# Design review: a minibinder for the LPS export protein LptC

The target is the LPS export ABC transporter periplasmic protein LptC, from Bacteria. Every structure and every binding effect described here was computed; none was measured in a laboratory.

Target sequence: MEFSAWRLGGGCWLLALWLCACQPTQPPRQPRPDEQATSGNLPEARYRVVQPLLAQQDEQGNTLWKLQAKALQGQSDNQQAEGTLTEVQGWLYQKGKPVLKFTARYARAHSERREVEAWGNVRAISNVSRARLQADRILWQARADKIIATGNVIIQWGEFVLRDERLTLDTALQRAWGGE

Starting binder sequence: QAEVVFPNEVEEEEDSEEAREYLEIFKEILPKTFPLSPGMKLVIDAKEIELEVNGKSRRIRFKPQ

A model of the two together, with the target as the first chain:
Amino acid sequence: MEFSAWRLGGGCWLLALWLCACQPTQPPRQPRPDEQATSGNLPEARYRVVQPLLAQQDEQGNTLWKLQAKALQGQSDNQQAEGTLTEVQGWLYQKGKPVLKFTARYARAHSERREVEAWGNVRAISNVSRARLQADRILWQARADKIIATGNVIIQWGEFVLRDERLTLDTALQRAWGGE
Amino acid sequence: QAEVVFPNEVEEEEDSEEAREYLEIFKEILPKTFPLSPGMKLVIDAKEIELEVNGKSRRIRFKPQ
């Protein structure tokens, strides 16, 4: 690797000045702060993914969830990383099978906790019970097999309708119990 | 350990050393947005990624499937 590595070109900034830690006098090769994205000194980054389809798999290759969206908008630095999906269609899985389909204006995945959060006119239907759920927000907790629905909650099992400001349901929308 | 997988190839006219470098940076950033336990995968199928690092932006487009 050459020290003309920064290589030349009239300016300097190389490692002397590379020299952007140190103001270079170096060649046309630029420093690469955007390549220092490892080891905990990640540069500030913002990203936008167009028409993403995201899927998380567990250690056995079973799908836990899929989220399709118009966009994913995210940002990160050394302190935090955040990303929000917009105009979302989601599928929540149990035992490798899709159990619940939902739509929402926004969603976020908390992948390590195996949780999916969705908000903004949430509507869901169970592939198991055929129940329909509406809410302002849901939080799905895969490990607990629970959906916590909040805000203008409506669950419909055929002719039976339950309304509340908060309900906890299983993922398959087969059972519900009261808020809190 | 955790793995981010892109199933689609980058469009040929945008496939360059710089584009591949930005994609590798994105692969380091994305797991921080979606933290994964070891052995888990995040699969991402996308039409386009726009990534801004330290004020410098690059757009990467993928071939459709």

## Step 1: positions 7, 46 and 47

Three substitutions were made in the binder: Pro7→Leu, Ala46→Pro and Lys47→Ala. Pro7 lay in a loop away from the target. Ala46, in the turn before strand 3, only grazed the target's Val49 to Pro52. Lys47, on strand 3, paired backbone to backbone with the target's Val50 and also lay against Val50 and Gln51.

Computed binding went up, and all three substitutions passed into the new parent. Ala47 kept the pairing and its contact with Val50 but let go of Gln51, while Pro46 touched what Ala46 had. A small, uncharged side chain probably suits the oily Val50 better than lysine does, though the three changes were not separated.

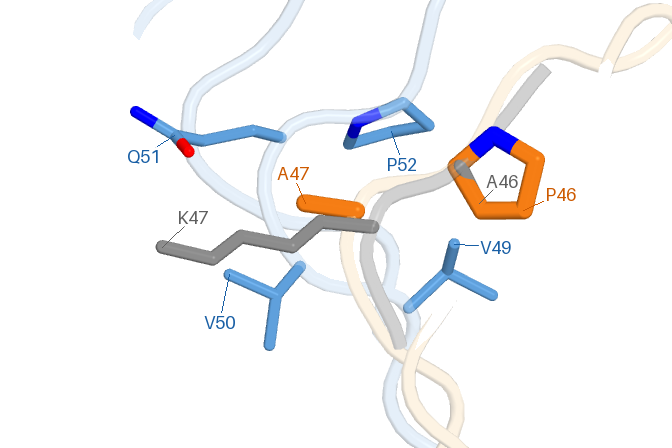
Close-up of Lys47→Ala and Ala46→Pro, with the old side chains in gray, the new ones in orange and the target's Val49, Val50, Gln51 and Pro52 in blue. Each close-up shows one of several predicted models, with close polar atoms joined by dashes; a bond that most other predictions lack is treated as absent in the text.

## Step 2: positions 29, 49 and 51

The substitutions were Ile29→Leu on helix 1, and Ile49→Phe and Leu51→Val on strand 3. In the parent, Ile29 rested on the target's Tyr47 and Ser76, Ile49 on Val49, and Leu51 on Tyr47.

Computed binding went down sharply, so the parent stayed. Leu29 exchanged Ser76 for Ala45, and Phe49 still met Val49. Val51 kept only a faint touch on Tyr47, perhaps because valine is smaller than leucine. The backbone bond between the binder's Asn54 and the target's Glu44 was also lost.

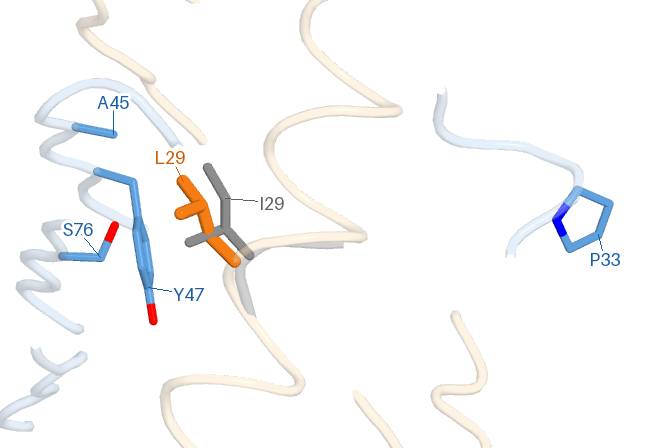
Close-up of Ile29→Leu, with the target's Pro33, Ala45, Tyr47 and Ser76.

## Step 3: positions 30, 43 and 50

This step combined Leu30→Lys, Val43→Asp and Glu50→Lys. Leu30, on helix 1, lightly touched the target's Tyr47 and Leu72. Val43, on strand 2, paired with the backbone of Ala55 and lay on Gln57. Glu50, on strand 3, paired with the backbone of Arg48.

The result was a large drop in computed binding, and the parent was kept. The model could not place this variant reliably, so its new contacts cannot be read. One likely factor is that charged groups replaced oily ones at positions 30 and 43.

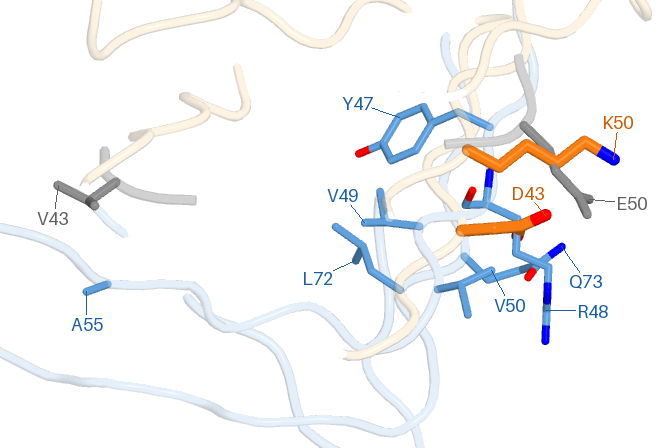
Close-up of Val43→Asp and Glu50→Lys, laid onto the parent's pose, near the target's Tyr47, Arg48, Val49, Val50, Ala55, Leu72 and Gln73.

## Step 4: positions 20 and 35

Arg20→Glu changed a helix 1 residue that did not touch the target. Pro35→Gly changed the loop after that helix, where Pro35 shared a backbone bond with the target's Glu112.

Up went computed binding, and both substitutions joined the parent. Gly35 kept the bond to Glu112. Next to it, the binder's Phe34 gained contact with Trp65 and backbone hydrogen bonds to Ser111, while Leu36 and Met40 gave up contacts with Gln56. Glycine is more flexible than proline, which may have let Phe34 settle, but Arg20→Glu cannot be ruled out as a contributor.

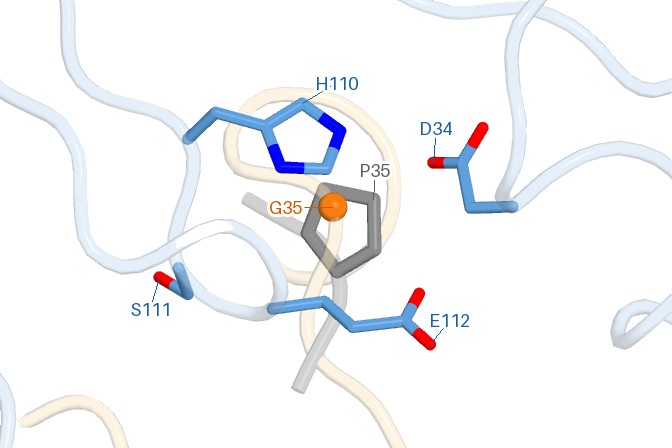
Close-up of Pro35→Gly, with the target's Asp34, His110, Ser111 and Glu112.

## Step 5: positions 43 and 51

Val43→Thr and Leu51→Ile were tried together. Val43 paired with the backbone of the target's Ala55, and Leu51 loosely touched Ala45, Arg46 and Tyr47.

Computed binding was essentially unchanged, and the parent was retained. Thr43 kept the pairing and added a side-chain hydrogen bond to the backbone of Ala55; Ile51 sat more firmly on Tyr47. Met40 lost its contact with Glu112, which may have offset those gains.

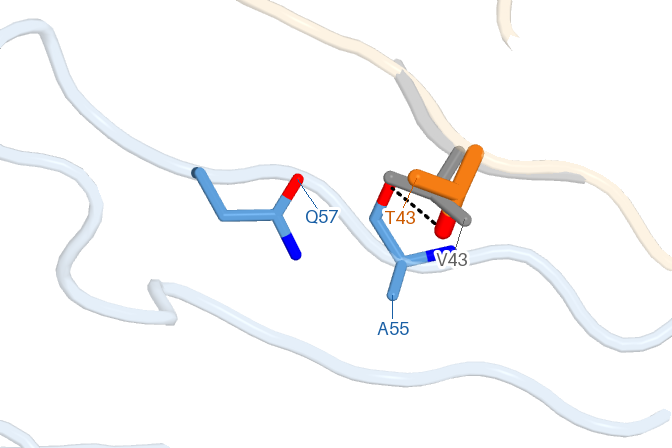
Close-up of Val43→Thr, with the target's Ala55 and Gln57.

## Step 6: positions 36, 40 and 48

The substitutions were Leu36→Ile in the loop, Met40→Ile on strand 2 and Glu48→Asp on strand 3. Leu36 lay on the target's Ser111, Met40 on Ser111 and Glu112, and Glu48 on Val50, with which it also paired through the backbone.

Computed binding fell, leaving the parent in place. Ile36 and Asp48 held their contacts, but Ile40 left Ser111 and Glu112 for Gln56, and Phe34 lost Trp65. Isoleucine is shorter than methionine, which may explain the lost reach.

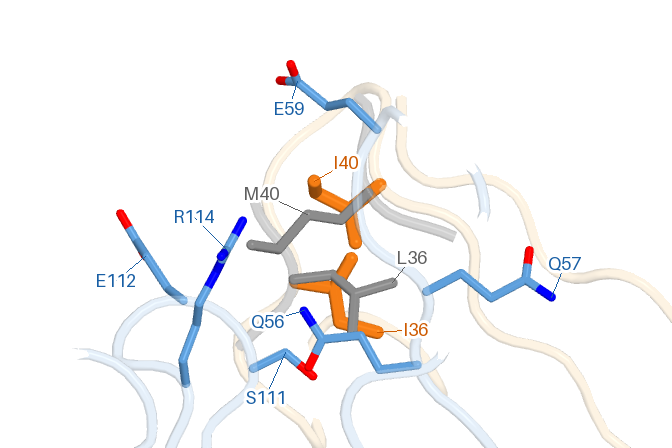
Close-up of Met40→Ile and Leu36→Ile, with the target's Gln56, Gln57, Glu59, Ser111, Glu112 and Arg114.

## Step 7: positions 30, 42 and 52

Here Leu30→Phe, Leu42→Phe and Glu52→Ser were combined. Leu30 rested on the target's Tyr47. Leu42, on strand 2, lay between Leu54 and Trp65, and Glu52, on strand 3, paired with the backbone of Arg46.

The model predicted much weaker binding, and none of the three was kept. Phe30 actually gained Leu54 and Leu72, and Ser52 kept its pairing. Phe42, however, only brushed Trp65 and lost Leu54; Phe34 lost Trp65, and the bond from Gly35 to Glu112 disappeared. The larger ring at position 42 probably crowded this patch.

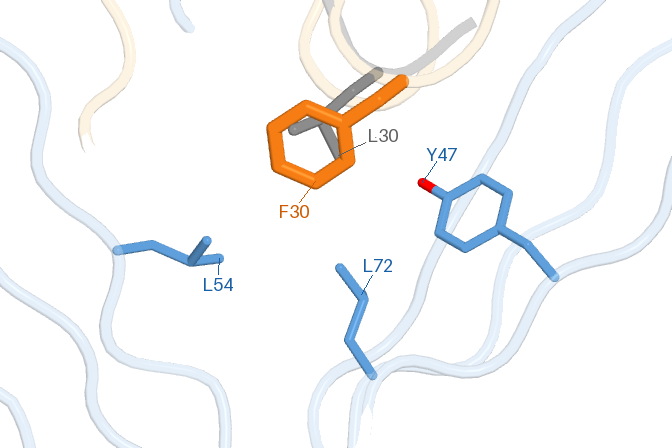
Close-up of Leu30→Phe, with the target's Tyr47, Leu54 and Leu72.

## Step 8: positions 26, 40 and 49

Phe26→Leu, Met40→Phe and Ile49→Val were introduced together. Phe26, on helix 1, lay on the target's Tyr47 and Val49; Met40 met Ser111 and Glu112; Ile49 met Val49.

Computed binding went down, so the parent did not change. Leu26 lost Val49, while Val49 of the binder kept its contact with the target's own Val49. Phe40 swung to Gln56, Asp58, Glu59 and Arg114, leaving Ser111 and Glu112. Its bulk may not fit where methionine had been, though the other two changes could also have cost something.

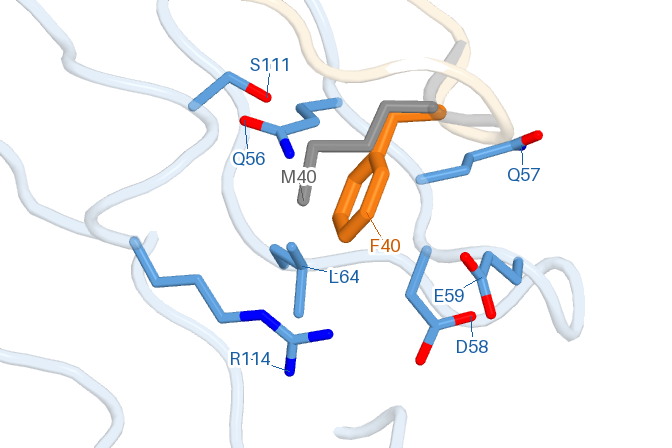
Close-up of Met40→Phe, with the target's Gln56, Gln57, Asp58, Glu59, Leu64, Ser111 and Arg114.

## Step 9: positions 34 and 48

Phe34→Tyr was paired with Glu48→Ser. Phe34, at the end of helix 1, sat among the target's Leu54, Trp65, Leu72 and Ala109, and its backbone bonded to Ser111. Glu48 paired with Val50 and lay against it.

Computed binding declined, and the parent stood. Tyr34 kept the backbone bonds but lost Trp65 and Leu72; Ser48 kept only its backbone pairing. Tyrosine's added hydroxyl is probably unwelcome in such an oily pocket.

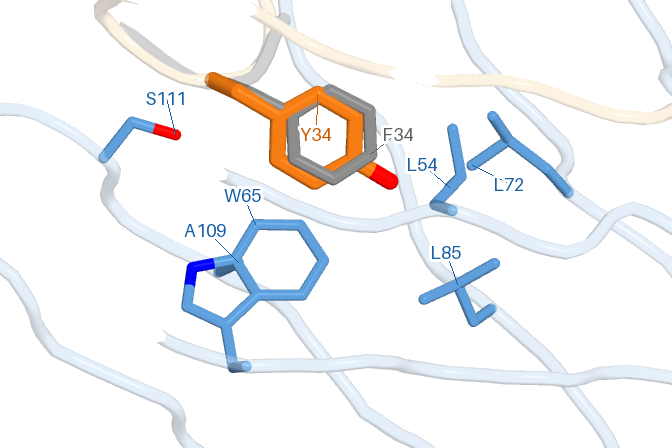
Close-up of Phe34→Tyr, with the target's Leu54, Trp65, Leu72, Leu85, Ala109 and Ser111.

## Step 10: positions 26, 29, 44 and 51

Four contact residues changed: Phe26→Met, Ile29→Thr, Ile44→Tyr and Leu51→Glu. Phe26 lay on the target's Tyr47 and Val49, Ile29 on Tyr47 and Ser76, and Ile44, on strand 2, on Leu54. Leu51 lightly touched Ala45 to Tyr47.

Computed binding collapsed, and the parent was kept. No trustworthy placement came out of the model, so there are no new contacts to interpret. Putting polar or charged groups at positions 29 and 51, both near Tyr47, is a plausible cause.

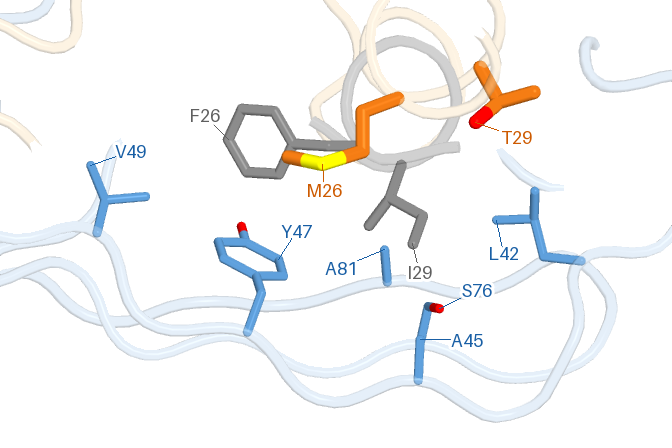
Close-up of Ile29→Thr and Phe26→Met, laid onto the parent's pose, near the target's Leu42, Ala45, Tyr47, Val49, Ser76 and Ala81.

## Step 11: positions 7, 31, 35 and 46

Leu7→Pro, Gly35→Pro and Pro46→Ala restored starting residues, and Pro31→Lys was new. Leu7 and Pro31 had no target contact, Gly35 bonded to the backbone of the target's Glu112, and Pro46 grazed Val49 to Pro52.

This lowered computed binding, and the parent remained. Pro35 kept the bond to Glu112, but Phe34 lost Trp65 and a backbone bond with Ser111, and Thr33 lost its hydrogen bond to Tyr47. The losses around Phe34 mirror the gains of Step 4, which again hints that stiff proline suits position 35 less well than glycine.

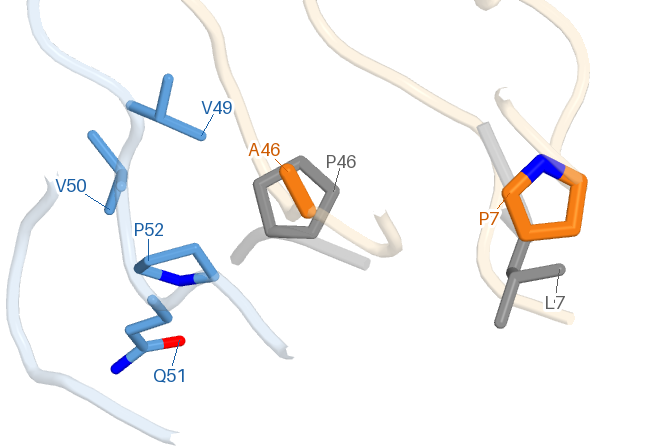
Close-up of Pro46→Ala and Leu7→Pro, with the target's Val49, Val50, Gln51 and Pro52.

## Step 12: positions 5, 16, 45 and 48

The set was Val5→Ile, Ser16→Pro, Asp45→Gln and Glu48→Ala. Val5 and Ser16 were clear of the target. Asp45, on strand 2, paired with the backbone of the target's Leu53, and Glu48 paired with Val50 and lay on it.

Computed binding rose, and all four became part of the parent. Both pairings survived, and Ala48 still lay on Val50. Elsewhere, Glu50 formed a salt bridge with Arg48, and Ser37 a hydrogen bond to Glu112. Alanine probably suits the oily Val50 better than glutamate, but the set was not taken apart.

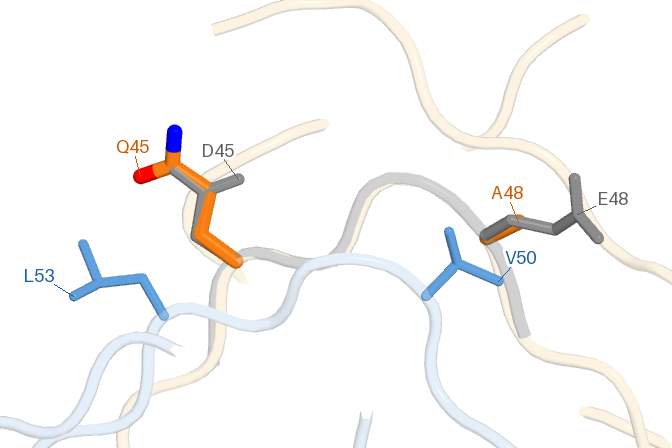
Close-up of Glu48→Ala and Asp45→Gln, with the old binder laid onto the new pose, near the target's Val50 and Leu53.

## Step 13: positions 35, 36, 42 and 55

Gly35→Met, Leu36→Arg, Leu42→Phe and Gly55→Ala were made together. Gly35 bonded to the backbone of the target's Glu112, Leu36 lay on Ser111, and Leu42 on Leu54 and Trp65. Gly55 touched nothing.

Computed binding dropped, and the parent was unchanged. The whole binder shifted. Met35 added His110, Arg36 barely reached Ser111, and Phe42 left Leu54 and Trp65 for Gln56 and Ser111. As in Step 7, phenylalanine was probably too large for the place leucine filled.

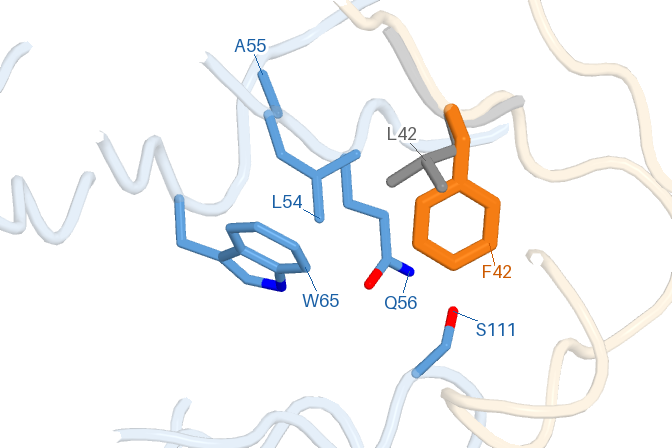
Close-up of Leu42→Phe, with the target's Leu54, Ala55, Gln56, Trp65 and Ser111.

## Step 14: positions 25, 40, 45 and 51

The substitutions were Ile25→Val, Met40→Glu, Gln45→Leu and Leu51→Ile. Ile25, on helix 1, just touched the target's Pro43. Met40 lay on Ser111 and Glu112, Gln45 paired with Leu53, and Leu51 lay on Tyr47.

Computed binding held level, and the parent was not replaced. Glu40 formed a salt bridge with Arg114 and a hydrogen bond to Ser111, an expected match of opposite charges. Leu45 added contact with Leu53 and Ile51 kept Tyr47, but Phe34 lost a backbone bond to Ser111.

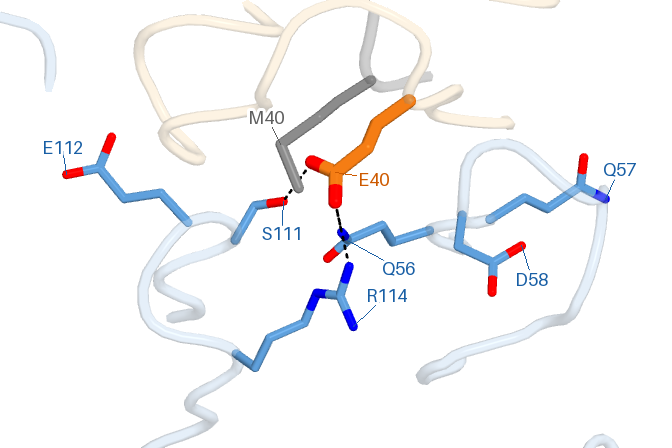
Close-up of Met40→Glu, with the target's Gln56, Gln57, Asp58, Ser111, Glu112 and Arg114.

## Step 15: positions 45, 50, 52 and 54

Gln45→Lys, Glu50→Tyr, Glu52→Ala and Asn54→His were combined. Gln45, Glu50, Glu52 and Asn54 paired through their backbones with the target's Leu53, Arg48, Arg46 and Glu44; Glu50 also had its salt bridge to Arg48.

Computed binding barely moved, and the parent stayed. Tyr50 gave up the salt bridge but lay across Arg48 and Val50, a possible compensation. Lys45 and Ala52 kept their pairings, whereas His54 lost its own.

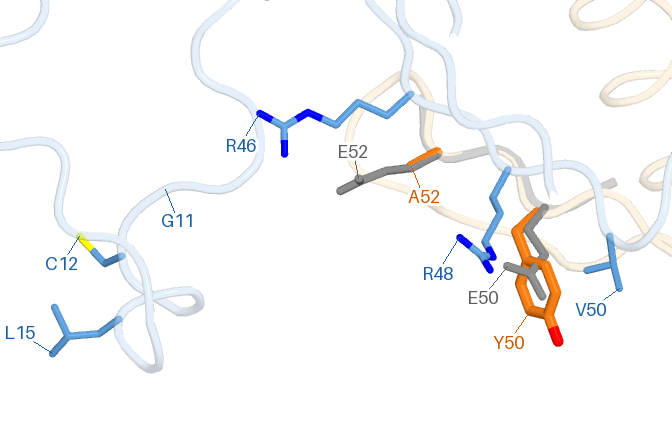
Close-up of Glu50→Tyr and Glu52→Ala, with the target's Gly11, Cys12, Leu15, Arg46, Arg48 and Val50.

## Step 16: positions 41 and 51

Lys41→Gln, on strand 2, was joined by Leu51→Asp. Lys41 skimmed the target's Ala55, Gln56 and Gln57, and Leu51 lay on Tyr47.

Computed binding went down, and neither change was kept. Both new residues touched the same target residues as before, so the contacts do not explain the loss. An acid in place of an oily side chain beside Tyr47 is a reasonable suspect.

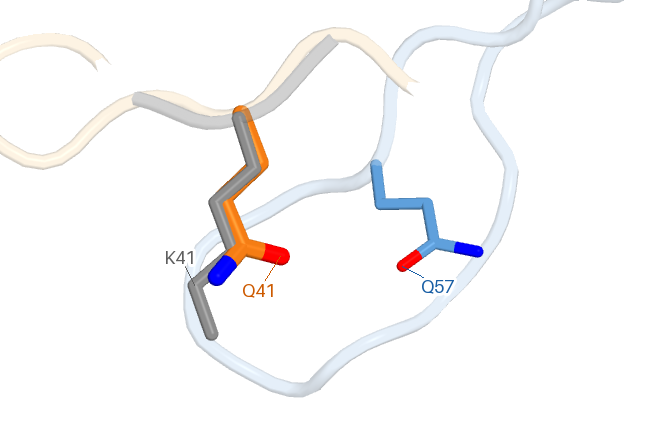
Close-up of Lys41→Gln, with the target's Gln57.

## Step 17: positions 33, 51 and 53

The substitutions were Thr33→Asp on helix 1, and Leu51→Tyr and Val53→Phe on strand 3. Thr33 hydrogen-bonded to the target's Tyr47 and lay on Glu82. Leu51 lay on Tyr47, and Val53 grazed Pro43 to Ala45.

Computed binding fell steeply, and the parent stood. Asp33 kept its bond to Tyr47, Tyr51 moved to Ala45, and Phe53 pressed on Glu44 and Ala45. Asp33 also set a negative charge against Glu82, a likely source of repulsion.

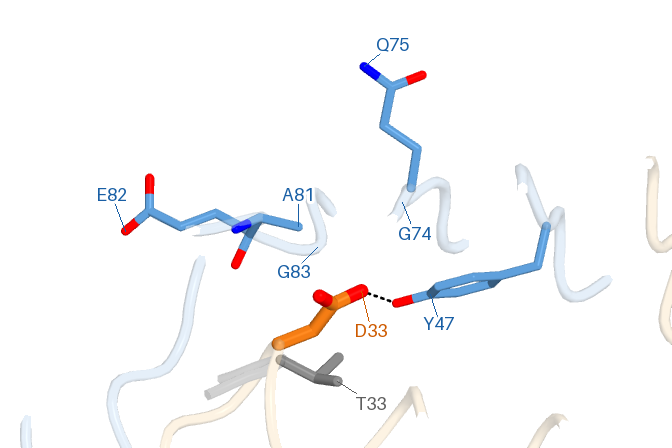
Close-up of Thr33→Asp, with the target's Tyr47, Gly74, Gln75, Ala81, Glu82 and Gly83.

## The final design

The best design was the one from Step 12, which carried the substitutions of Steps 1, 4 and 12. Its computed binding was far above that of the start.

Final binder sequence: QAEVIFLNEVEEEEDPEEAEEYLEIFKEILPKTFGLSPGMKLVIQPAAIELEVNGKSRRIRFKPQ

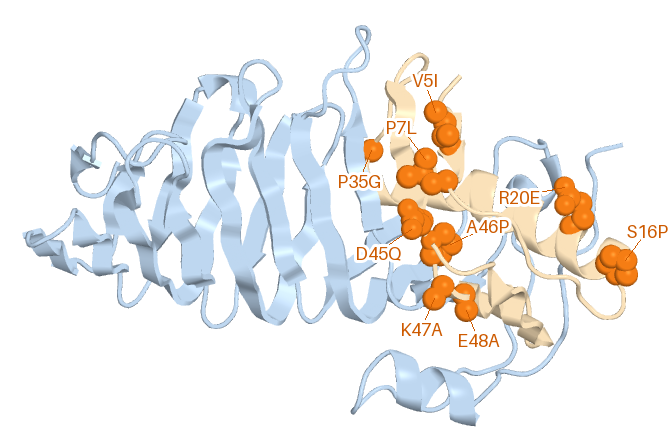
The whole final complex, with the target in pale blue, the binder in pale orange and the side chains that differ from the start as orange spheres.

## What this target wants from a binder

Substitutions always came in groups, so these lessons are what the predictions favor, not proof about single residues.

The target's Tyr47, Leu54, Leu72 and Trp65 ask for oily side chains. Phe34 and Leu42 fill the Leu54 and Trp65 patch; tyrosine at 34 and phenylalanine at 42 appeared only in sets that lost. On helix 1, Phe26, Ile29 and Leu30 are best left alone, since every set that altered them fell. At position 51, leucine and isoleucine performed alike, while sets with valine, tyrosine or an acid did worse.

Strands 2 and 3 pair with the target's edges through their backbones, so side chains there have more freedom. Small alanine is favored at 47 and 48, against Val50. Position 45 accepted glutamine, leucine or lysine, and position 43 valine or threonine, but aspartate at 43 came with a steep loss. At 50, glutamate or tyrosine can engage Arg48; lysine there is a poor bet.

Around Ser111 and Glu112, glycine is favored at 35, ahead of proline or methionine. Position 40 wants a side chain that keeps hold of Ser111, as methionine and glutamate did and isoleucine and phenylalanine did not. Above all, avoid charge beside Tyr47, extra negative charge near Glu82, and bulk where Leu42 sits.